# Building a minibinder interface on an SCP-like extracellular protein from Dokdonia

The target is an SCP-like extracellular protein from Dokdonia, shown here as a sequence that may be one domain of it: MRILNVLLVLVVLTTSCKKKKKSNTTTSPPITSTSNRPSDSNREAAILRLVNDYRDSLGISTLRTTTLSQAQALDHTNYMVDKRLMSHDNFFKRSDYLKYKGATSVSENVGKGYLTAQGVVKGWLKSTKHKAAIESNATHTSIASIQDANGIWYDTQLFINF

The binder is a 72-residue minibinder, and its starting sequence is the first baseline: MEEVLIKIKRSLLGSDVEPELIFEDVADFFKDNGYRVLSKKLEIEGNTSINRYLAEDKDGNRYRITIIVIEE

Predicted structure:
Amino acid sequence: MRILNVLLVLVVLTTSCKKKKKSNTTTSPPITSTSNRPSDSNREAAILRLVNDYRDSLGISTLRTTTLSQAQALDHTNYMVDKRLMSHDNFFKRSDYLKYKGATSVSENVGKGYLTAQGVVKGWLKSTKHKAAIESNATHTSIASIQDANGIWYDTQLFINF
Amino acid sequence: MEEVLIKIKRSLLGSDVEPELIFEDVADFFKDNGYRVLSKKLEIEGNTSINRYLAEDKDGNRYRITIIVIEE
């Protein structure tokens, strides 16, 4: 096969490989819910305060909020309400997007069915994996809390190290 | 004194919420809403938990509240 024909085959292979990867995974924020329920800022602020009080008690730096990941937390909480399910579904999409935007690490805590901000934070601190996220070297956080039509709370907290 | 009985399916609270966490979360909910919790007791019988509270509002009215959490 001549050098020119080899170069033409390489160009076709490279263009074929790019069609699906361009549109979906790391350059655009993931959207996993078609719902747009607003979150509850009072509950979110209470969760942040309790998490930061706990971190401060251990001598760990407090977390700042960031708008960069707020849409991710909100979308995932809407997803959990849509499914009536507490899950980490699509976490790698959220993590990959945030790492594309400059994060060095991303962690996630989710909660369902806690009446109070104190309840969900206490529940997370009793779980080894959720506690590790709260105690992590994260610098920033976003929280989205949504109460469904039956009065059930769903919570997502993203922890981001920049 | 008013008496309140509530029955709740555990499935509404998520499958991994421990009975003791629910018990304390309800107490914290009353406190957050201006009630003083005078006494509380948790009883676990098989897959049912019985959460009992004596609560007082700001006017001194007392409520005996029983929340039965049922696995199914």
């Amino acid at each position: 096969m001549r050098i020119l024909n080899v170069l033409l085959v390489l160009v076709v292979l490279t263009t074929s490989c790019k069609k699906k990867k361009k549109s979906n995974t790391t350059t655009s924020p993931p959207i996993t819910s078609t719902s747009n329920r607003p979150s509850d800022s009072n509950r979110e602020a209470a969760i942040l305060r309790l998490v930061n009080d706990y971190r401060d008690s251990l001598g760990i730096s407090t977390l700042r909020t960031t708008t960069l990941s707020q849409a991710q937390a909100l979308d995932h909480t809407n997803y959990m309400v849509d499914k009536r399910l507490m899950s980490h579904d699509n976490f790698f999409k959220r993590s990959d997007y945030l790492k594309y935007k400059g994060a060095t690490s991303v962690s996630e805590n989710v909660g369902k069915g806690y009446l109070t901000a104190q309840g969900v934070v206490k529940g997370w601190l009793k779980s080894t994996k959720h506690k590790a996220a709260i105690e992590s070297n994260a610098t920033h956080t976003s929280i989205a809390s949504i109460q469904d039509a039956n009065g059930i709370w769903y919570d997502t907290q993203l922890f981001i190290n920049f | 004194m008013e008496e309140v009985l509530i029955k709740i399916k555990r499935s509404l609270l998520g499958s991994d919420v421990e009975p003791e966490l629910i018990f304390e979360d309800v107490a914290d909910f009353f406190k957050d809403n201006g009630y003083r919790v005078l006494s509380k007791k948790l009883e676990i019988e098989g897959n049912t938990s019985i959460n009992r509270y004596l609560a007082e509002d700001k006017d001194g009215n007392r409520y005996r509240i029983t929340i039965i959490v049922i696995e199914e």

Every structure and every binding outcome described here is computed; nothing has been measured.

## The binder's loop beside Tyr114 and Lys126

The first candidate carries V17W, and it comes out far behind the baseline in the prediction. Val17 sits in the loop before the binder's first helix, where its small greasy side chain rests against the target's Tyr114. With Trp17 the model no longer settles on a trustworthy placement, so no replacement contacts can be read. A likely reason is size: the broad, rigid indole may be too bulky for this spot. The baseline keeps Val17.

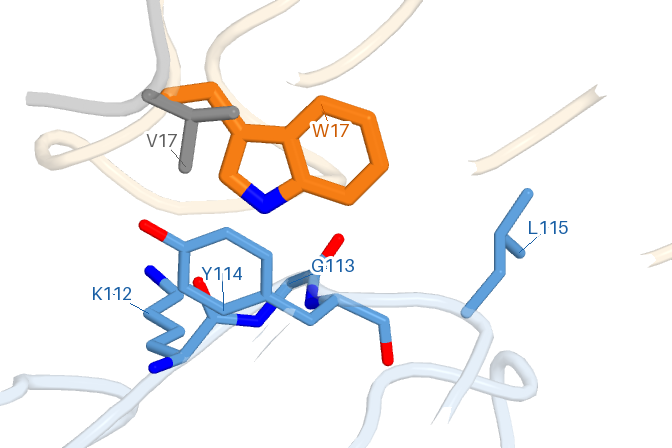
V17W laid onto the earlier design's pose, with the old side chain in gray, the new one in orange and the target's Lys112, Gly113, Tyr114 and Leu115 in blue. In every panel, a dashed line is a polar contact in that particular model; the text follows the consensus of the predictions, so the two can differ.

The next candidate pairs G14E, in the same loop, with L21S, at the start of the helix. It too falls far behind in the prediction, and the baseline is unchanged. Gly14 makes only slight contact with the target's Lys112, while Leu21 lies against the target's Lys126. Neither new residue can be placed with confidence. Serine offers much less hydrophobic surface than leucine, which may matter here, but the pair cannot say which mutation does the harm.

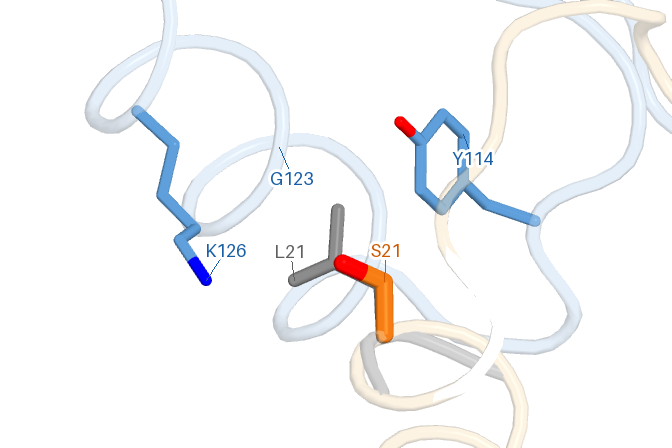
L21S laid onto the earlier design's pose, with the target's Tyr114, Gly123 and Lys126.

## The first helix along target residues 114 to 118

D32P, further along the helix, leaves its candidate behind the baseline, though not by the widest margin. Asp32 hydrogen-bonds to the target's Gln118, and Pro32 has no steady contact with the target at all. Elsewhere the model gains something: the binder's Leu13 now rests on the target's Gly113, and Gly14 forms a backbone-to-backbone hydrogen bond with Lys112. These gains do not make up the deficit. Proline is a poor fit within a helix and cannot replace the lost polar side chain, a plausible reason for the result. Asp32 stays.

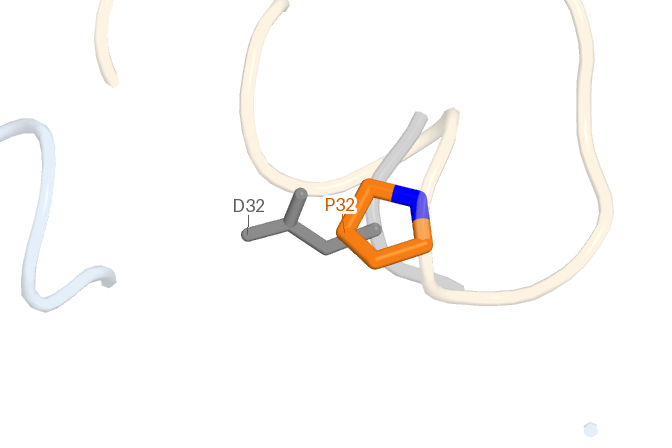
D32P with the old binder laid onto the new pose; no target residue is close enough to be drawn.

D16N and D25A are tried together, and the candidate comes out far behind in the prediction. Asp16, in the loop, only grazes the target's Met86. Asp25, on the helix, does much more: it packs against the target's Tyr114 and Leu115, and its side chain hydrogen-bonds to the backbone of Leu115 and Thr116, with a further hydrogen bond to Thr116. The variant has no dependable pose. Alanine cannot make those side-chain hydrogen bonds, which probably contributes, although D16N is not ruled out. The baseline holds.

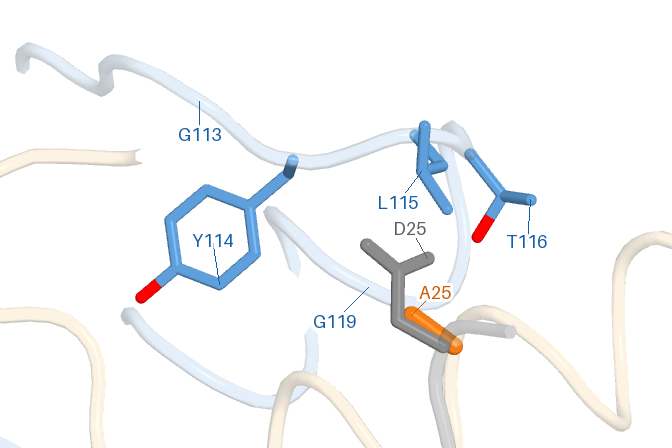
D25A laid onto the earlier design's pose, with the target's Gly113, Tyr114, Leu115, Thr116 and Gly119.

A candidate with L13A and D25W is also predicted to be far worse than the baseline, which therefore stands. Leu13 is a loop residue with light contact to the target's Lys112 and Gly113; Asp25 holds the hydrogen bonds just described. Neither Ala13 nor Trp25 can be located reliably. Tryptophan is much larger than aspartate and lacks its carboxylate, so it is unlikely to preserve the same contacts, but the two mutations are not separated.

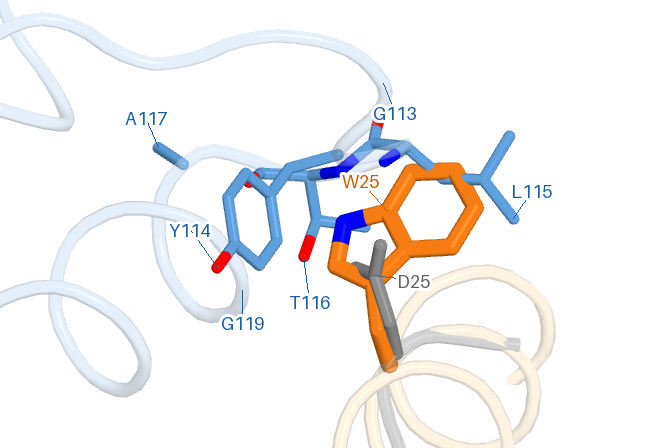
D25W laid onto the earlier design's pose, with the target's Gly113, Tyr114, Leu115, Thr116, Ala117 and Gly119.

L12Q and L21E together produce another candidate far behind in the prediction, and neither is kept. Leu12, in the loop, lightly touches the target's Gly113 and Ile152. Leu21 packs on Lys126, where a glutamate might be expected to gain from the lysine's positive charge. Instead, the model finds no convincing pose. Perhaps the leucine's hydrophobic surface counts for more than an added charge, though L12Q may share the blame.

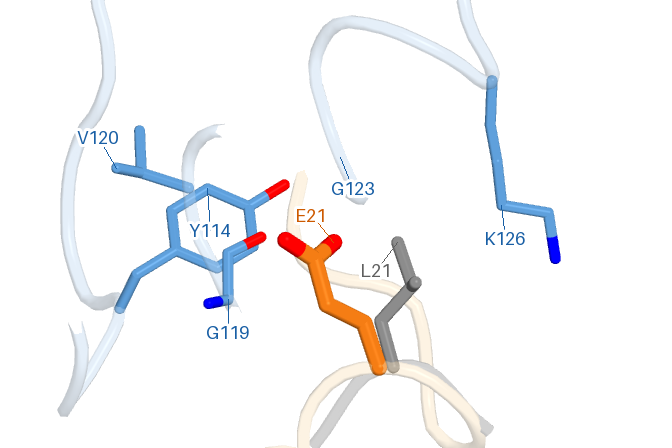
L21E laid onto the earlier design's pose, with the target's Tyr114, Gly119, Val120, Gly123 and Lys126.

F29Y, on the helix, gives a candidate level with the baseline, so Phe29 remains for now. Phe29 packs on the target's Leu115 and Thr116. Tyr29 keeps both neighbors and also reaches the target's Val6. The likeliest reading is that the aromatic ring, common to both residues, supplies most of what is needed.

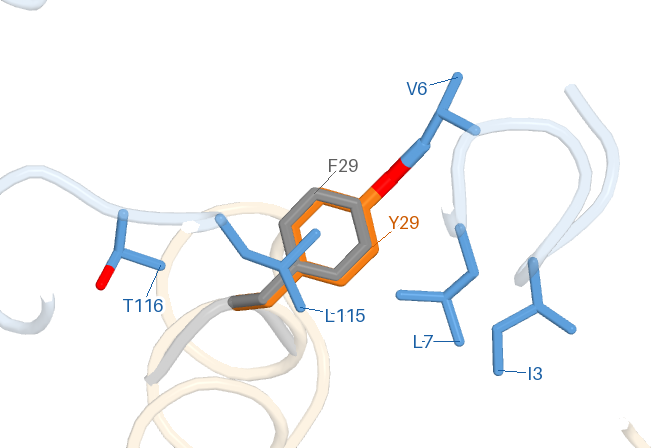
F29Y with the old binder laid onto the new pose, with the target's Ile3, Val6, Leu7, Leu115 and Thr116.

## The loop, and the helix facing Lys122 and Gln118

V17M comes out ahead in the prediction, and Met17 enters the baseline. Where Val17 rests on the target's Tyr114 alone, Met17 covers both Gly113 and Tyr114. The neighboring loop also engages: Leu13 packs on Gly113, and the backbone of Gly14 hydrogen-bonds with that of Lys112. Methionine is longer than valine yet slim and flexible, which probably lets it spread over this surface without the bulk of tryptophan.

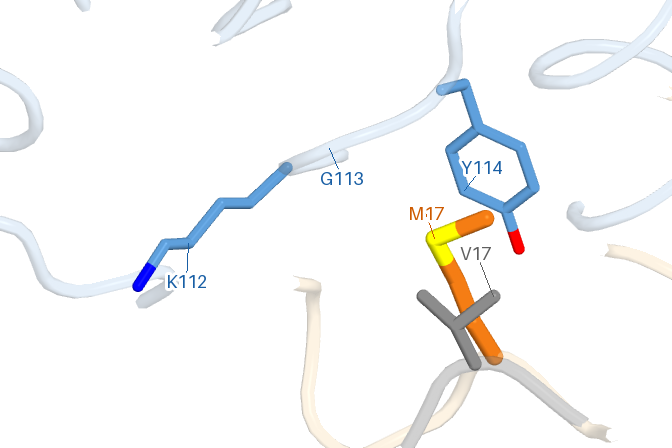
V17M with the old binder laid onto the new pose, with the target's Lys112, Gly113 and Tyr114.

On this new baseline, D28Y and D32N are made together on the helix. The candidate is predicted to be better, and both mutations are carried forward. Asp28 forms a salt bridge with the target's Lys122; Tyr28 gives that up and packs on Thr116 and Gln118. Asn32 keeps the hydrogen bond to Gln118 that Asp32 made. Since position 32 holds its contact, the broad tyrosine surface may account for much of the gain, but neither mutation is tested alone.

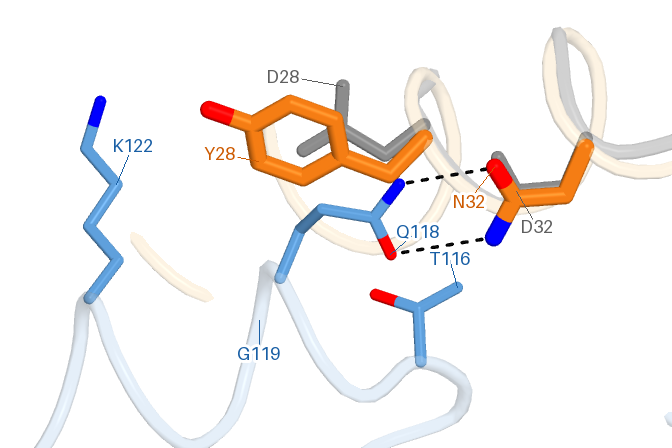
D28Y and D32N, with the target's Thr116, Gln118, Gly119 and Lys122.

S15P in the loop and E24D on the helix also give a candidate that comes out ahead, and both join the baseline. Ser15 merely brushes the target's Met86, whereas Pro15 packs against it. Glu24 lies near Lys122 without engaging it firmly; Asp24 forms a salt bridge with that lysine. Tyr28 additionally packs on Gly119. The new charge pairing is a reasonable explanation, as is the proline's nonpolar contact, and the pair does not show which matters more.

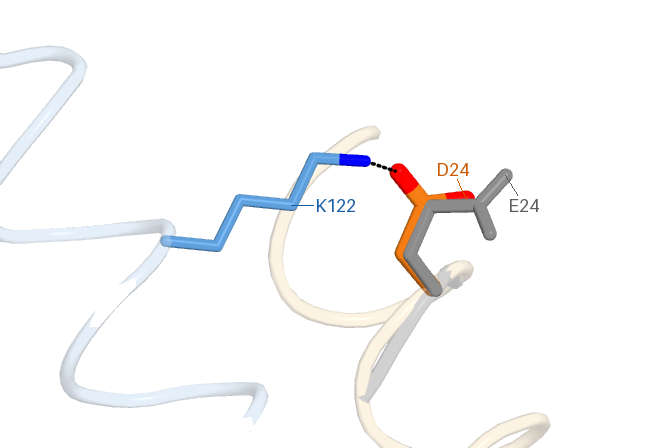
E24D, with the target's Lys122.

## The helix against Leu115, Thr116 and Lys126

F29Y is now made on the improved baseline, and the prediction again shows no real difference, so Phe29 stays. Tyr29 packs on the target's Leu115 and Thr116, as Phe29 does, and adds Val6. Meanwhile Asp16 loses its packing on Met86, and Tyr28 its packing on Lys122. These small exchanges may offset one another.

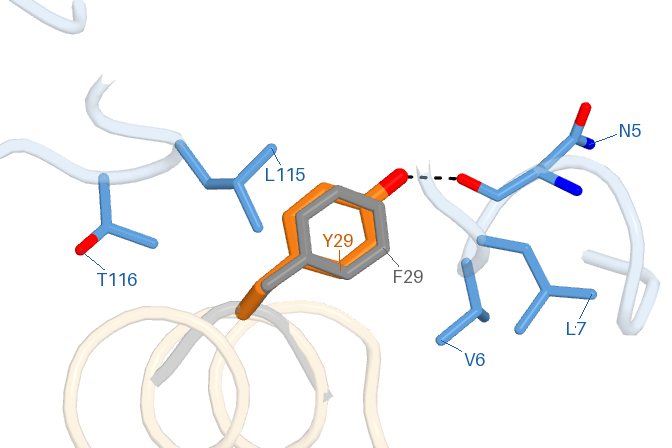
F29Y with the old binder laid onto the new pose, with the target's Asn5, Val6, Leu7, Leu115 and Thr116.

L21F with D25S drops far behind in the prediction, and neither is kept. In this baseline Leu21 packs on the target's Lys122, Gly123 and Lys126, while Asp25 touches Tyr114, Leu115 and Gly119 and keeps its hydrogen bonds to Leu115 and Thr116. The variant has no reliable pose. Phenylalanine is bulkier than leucine, and serine is shorter than aspartate and uncharged; either change could be at fault.

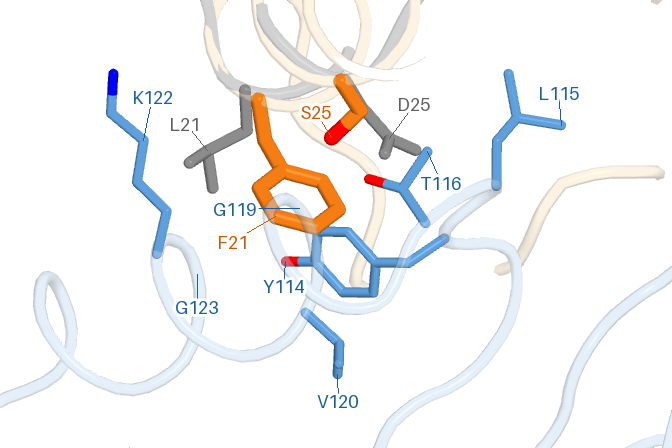
D25S and L21F laid onto the earlier design's pose, with the target's Tyr114, Leu115, Thr116, Gly119, Val120, Lys122 and Gly123.

A candidate with G14N and D25Q is likewise far behind, and the baseline does not move. Gly14 contributes its backbone hydrogen bond with Lys112, and Asp25 its cluster around Leu115 and Thr116. Neither replacement can be placed with confidence. Glutamine is polar but longer than aspartate and uncharged, so it may not reproduce the same hydrogen bonds. G14N remains a possible cause.

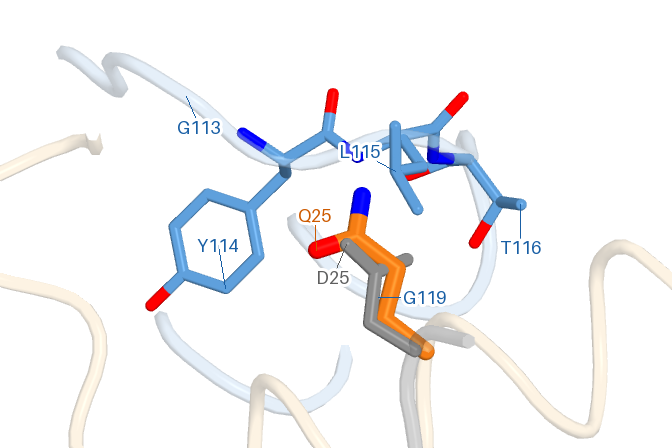
D25Q laid onto the earlier design's pose, with the target's Gly113, Tyr114, Leu115, Thr116 and Gly119.

## The start of the loop and the binder's edge

L12N and F29Y together come out ahead in the prediction, and both enter the baseline. Leu12 has only faint contact with the target's Lys112 and Ile152; Asn12 packs on Ile152. The backbone of the adjacent Ser11 now hydrogen-bonds to Lys112. Tyr29 packs on Leu115 and Thr116, just as Phe29 did. Because F29Y alone makes no difference on earlier baselines, the gain more likely involves L12N, though L12N is not tested by itself.

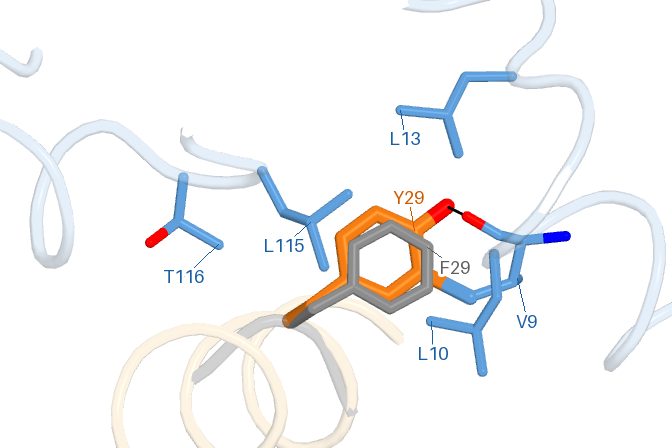
F29Y with the old binder laid onto the new pose, with the target's Val9, Leu10, Leu13, Leu115 and Thr116.

I6T, in the binder's first strand, and Y35K, in a loop beyond the helix, leave the candidate level with the baseline, and they are not adopted. Ile6 scarcely meets the target's Leu7, and Thr6 has no steady contact. Position 35 touches nothing on the target before or after. With so little contact at stake, a neutral prediction is unsurprising.

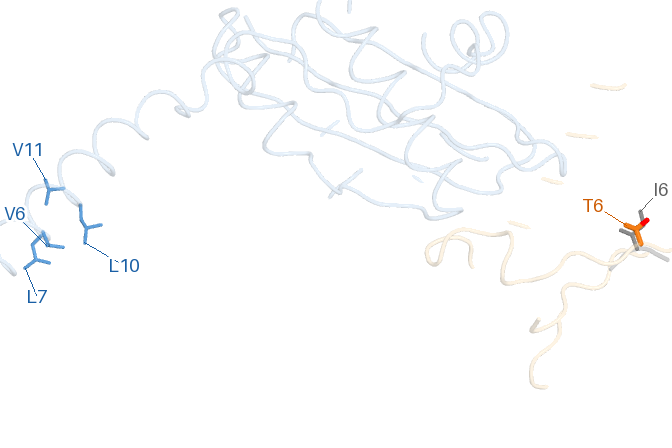
I6T, with the target's Val6, Leu7, Leu10 and Val11.

## Helix position 21, and the pairing of loop and helix

L21S, now made alone, puts its candidate far behind in the prediction, so Leu21 stays. Leu21 packs on the target's Lys122, Gly123 and Lys126; Ser21 exchanges that for a hydrogen bond to Lys126. The binder's Val4 gains packing on Leu7, but Asp16 loses both its packing on Tyr114 and its hydrogen bond to it. The simplest inference is that one polar contact does not repay the lost hydrophobic surface.

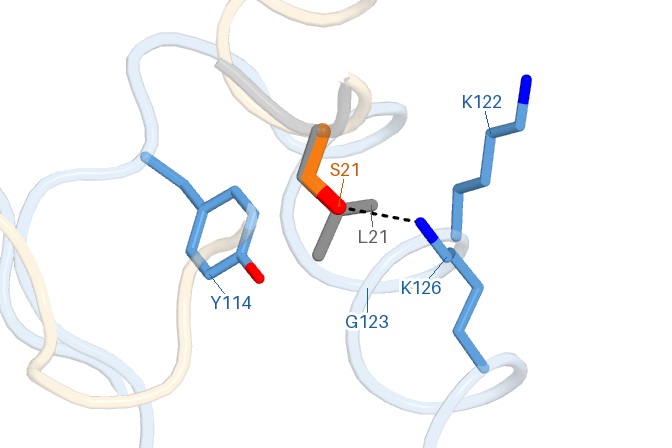
L21S, with the target's Tyr114, Lys122, Gly123 and Lys126.

M17P and Y28D are combined, and this candidate is also far behind; the baseline keeps Met17 and Tyr28. Pro17 still packs on Tyr114 but loses Gly113. Asp28 forms a salt bridge with Lys122 in place of Tyr28's packing on Thr116, Gln118 and Gly119. The whole pose shifts. Ser11 and Asp16 lose their hydrogen bonds to Lys112 and Tyr114, and Asn12 moves from Ile152 to the target's Leu13. Pro15 picks up a backbone hydrogen bond to Tyr114 and packing on Gly123. Loss of nonpolar surface at both positions may explain the drop, but their effects cannot be divided.

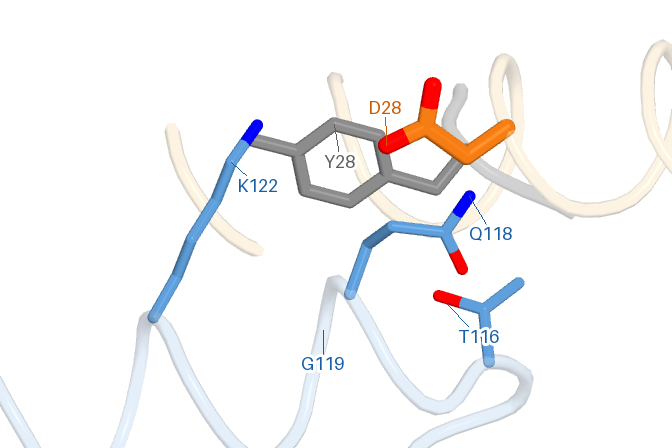
Y28D, with the target's Thr116, Gln118, Gly119 and Lys122.

## The final design

The overall best is the baseline that carries L12N, S15P, V17M, E24D, D28Y, F29Y and D32N. It is predicted to bind far better than the starting design, with a confidently modelled interface: MEEVLIKIKRSNLGPDMEPELIFDDVAYYFKNNGYRVLSKKLEIEGNTSINRYLAEDKDGNRYRITIIVIEE

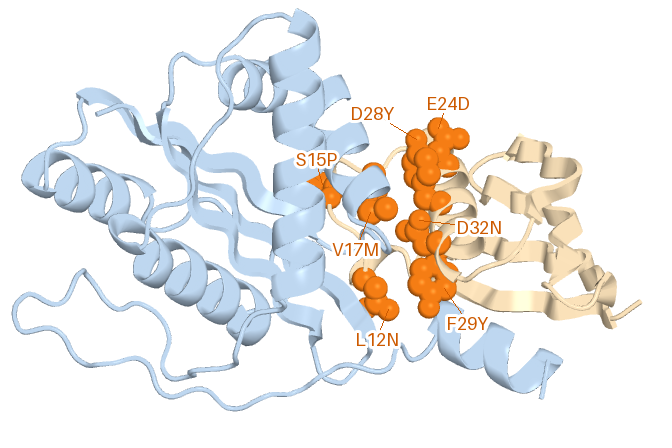
The whole final complex, with the target in pale blue, the binder in pale orange and the side chains that differ from the start as orange spheres.

## What this target wants from a binder

The predictions favor a helix laid along target residues 114 to 126, with the preceding loop reaching Met86, Lys112, Gly113 and Ile152.

Position 25 favors aspartate, which hydrogen-bonds to Leu115 and Thr116. Alanine, tryptophan, serine and glutamine all fall far behind there, though always alongside another mutation. Position 21 favors leucine against Lys122, Gly123 and Lys126. Serine alone is far worse even with a hydrogen bond to Lys126, while glutamate and phenylalanine fail only in pairs.

At position 17, a slim, flexible methionine outranks valine against Gly113 and Tyr114, and tryptophan is best avoided; proline does poorly, but only in a pair. Position 28 seems to prefer tyrosine's broad surface to aspartate's salt bridge, although both comparisons include a second mutation. Position 29 accepts either phenylalanine or tyrosine. Position 32 suits aspartate or asparagine, which can hydrogen-bond to Gln118, and not proline.

The target's lysines offer charge partners: Asp24 pairs with Lys122, and Glu18, never varied, with Lys126. Yet charge does not appear to replace packing at positions 21 or 28. In the loop, Asn12 and Pro15 are promising for contact with Ile152 and Met86, and glycine is the cautious choice at 14, but the evidence for all three comes from paired mutations. Positions 6 and 35 appear to matter little to the predicted binding.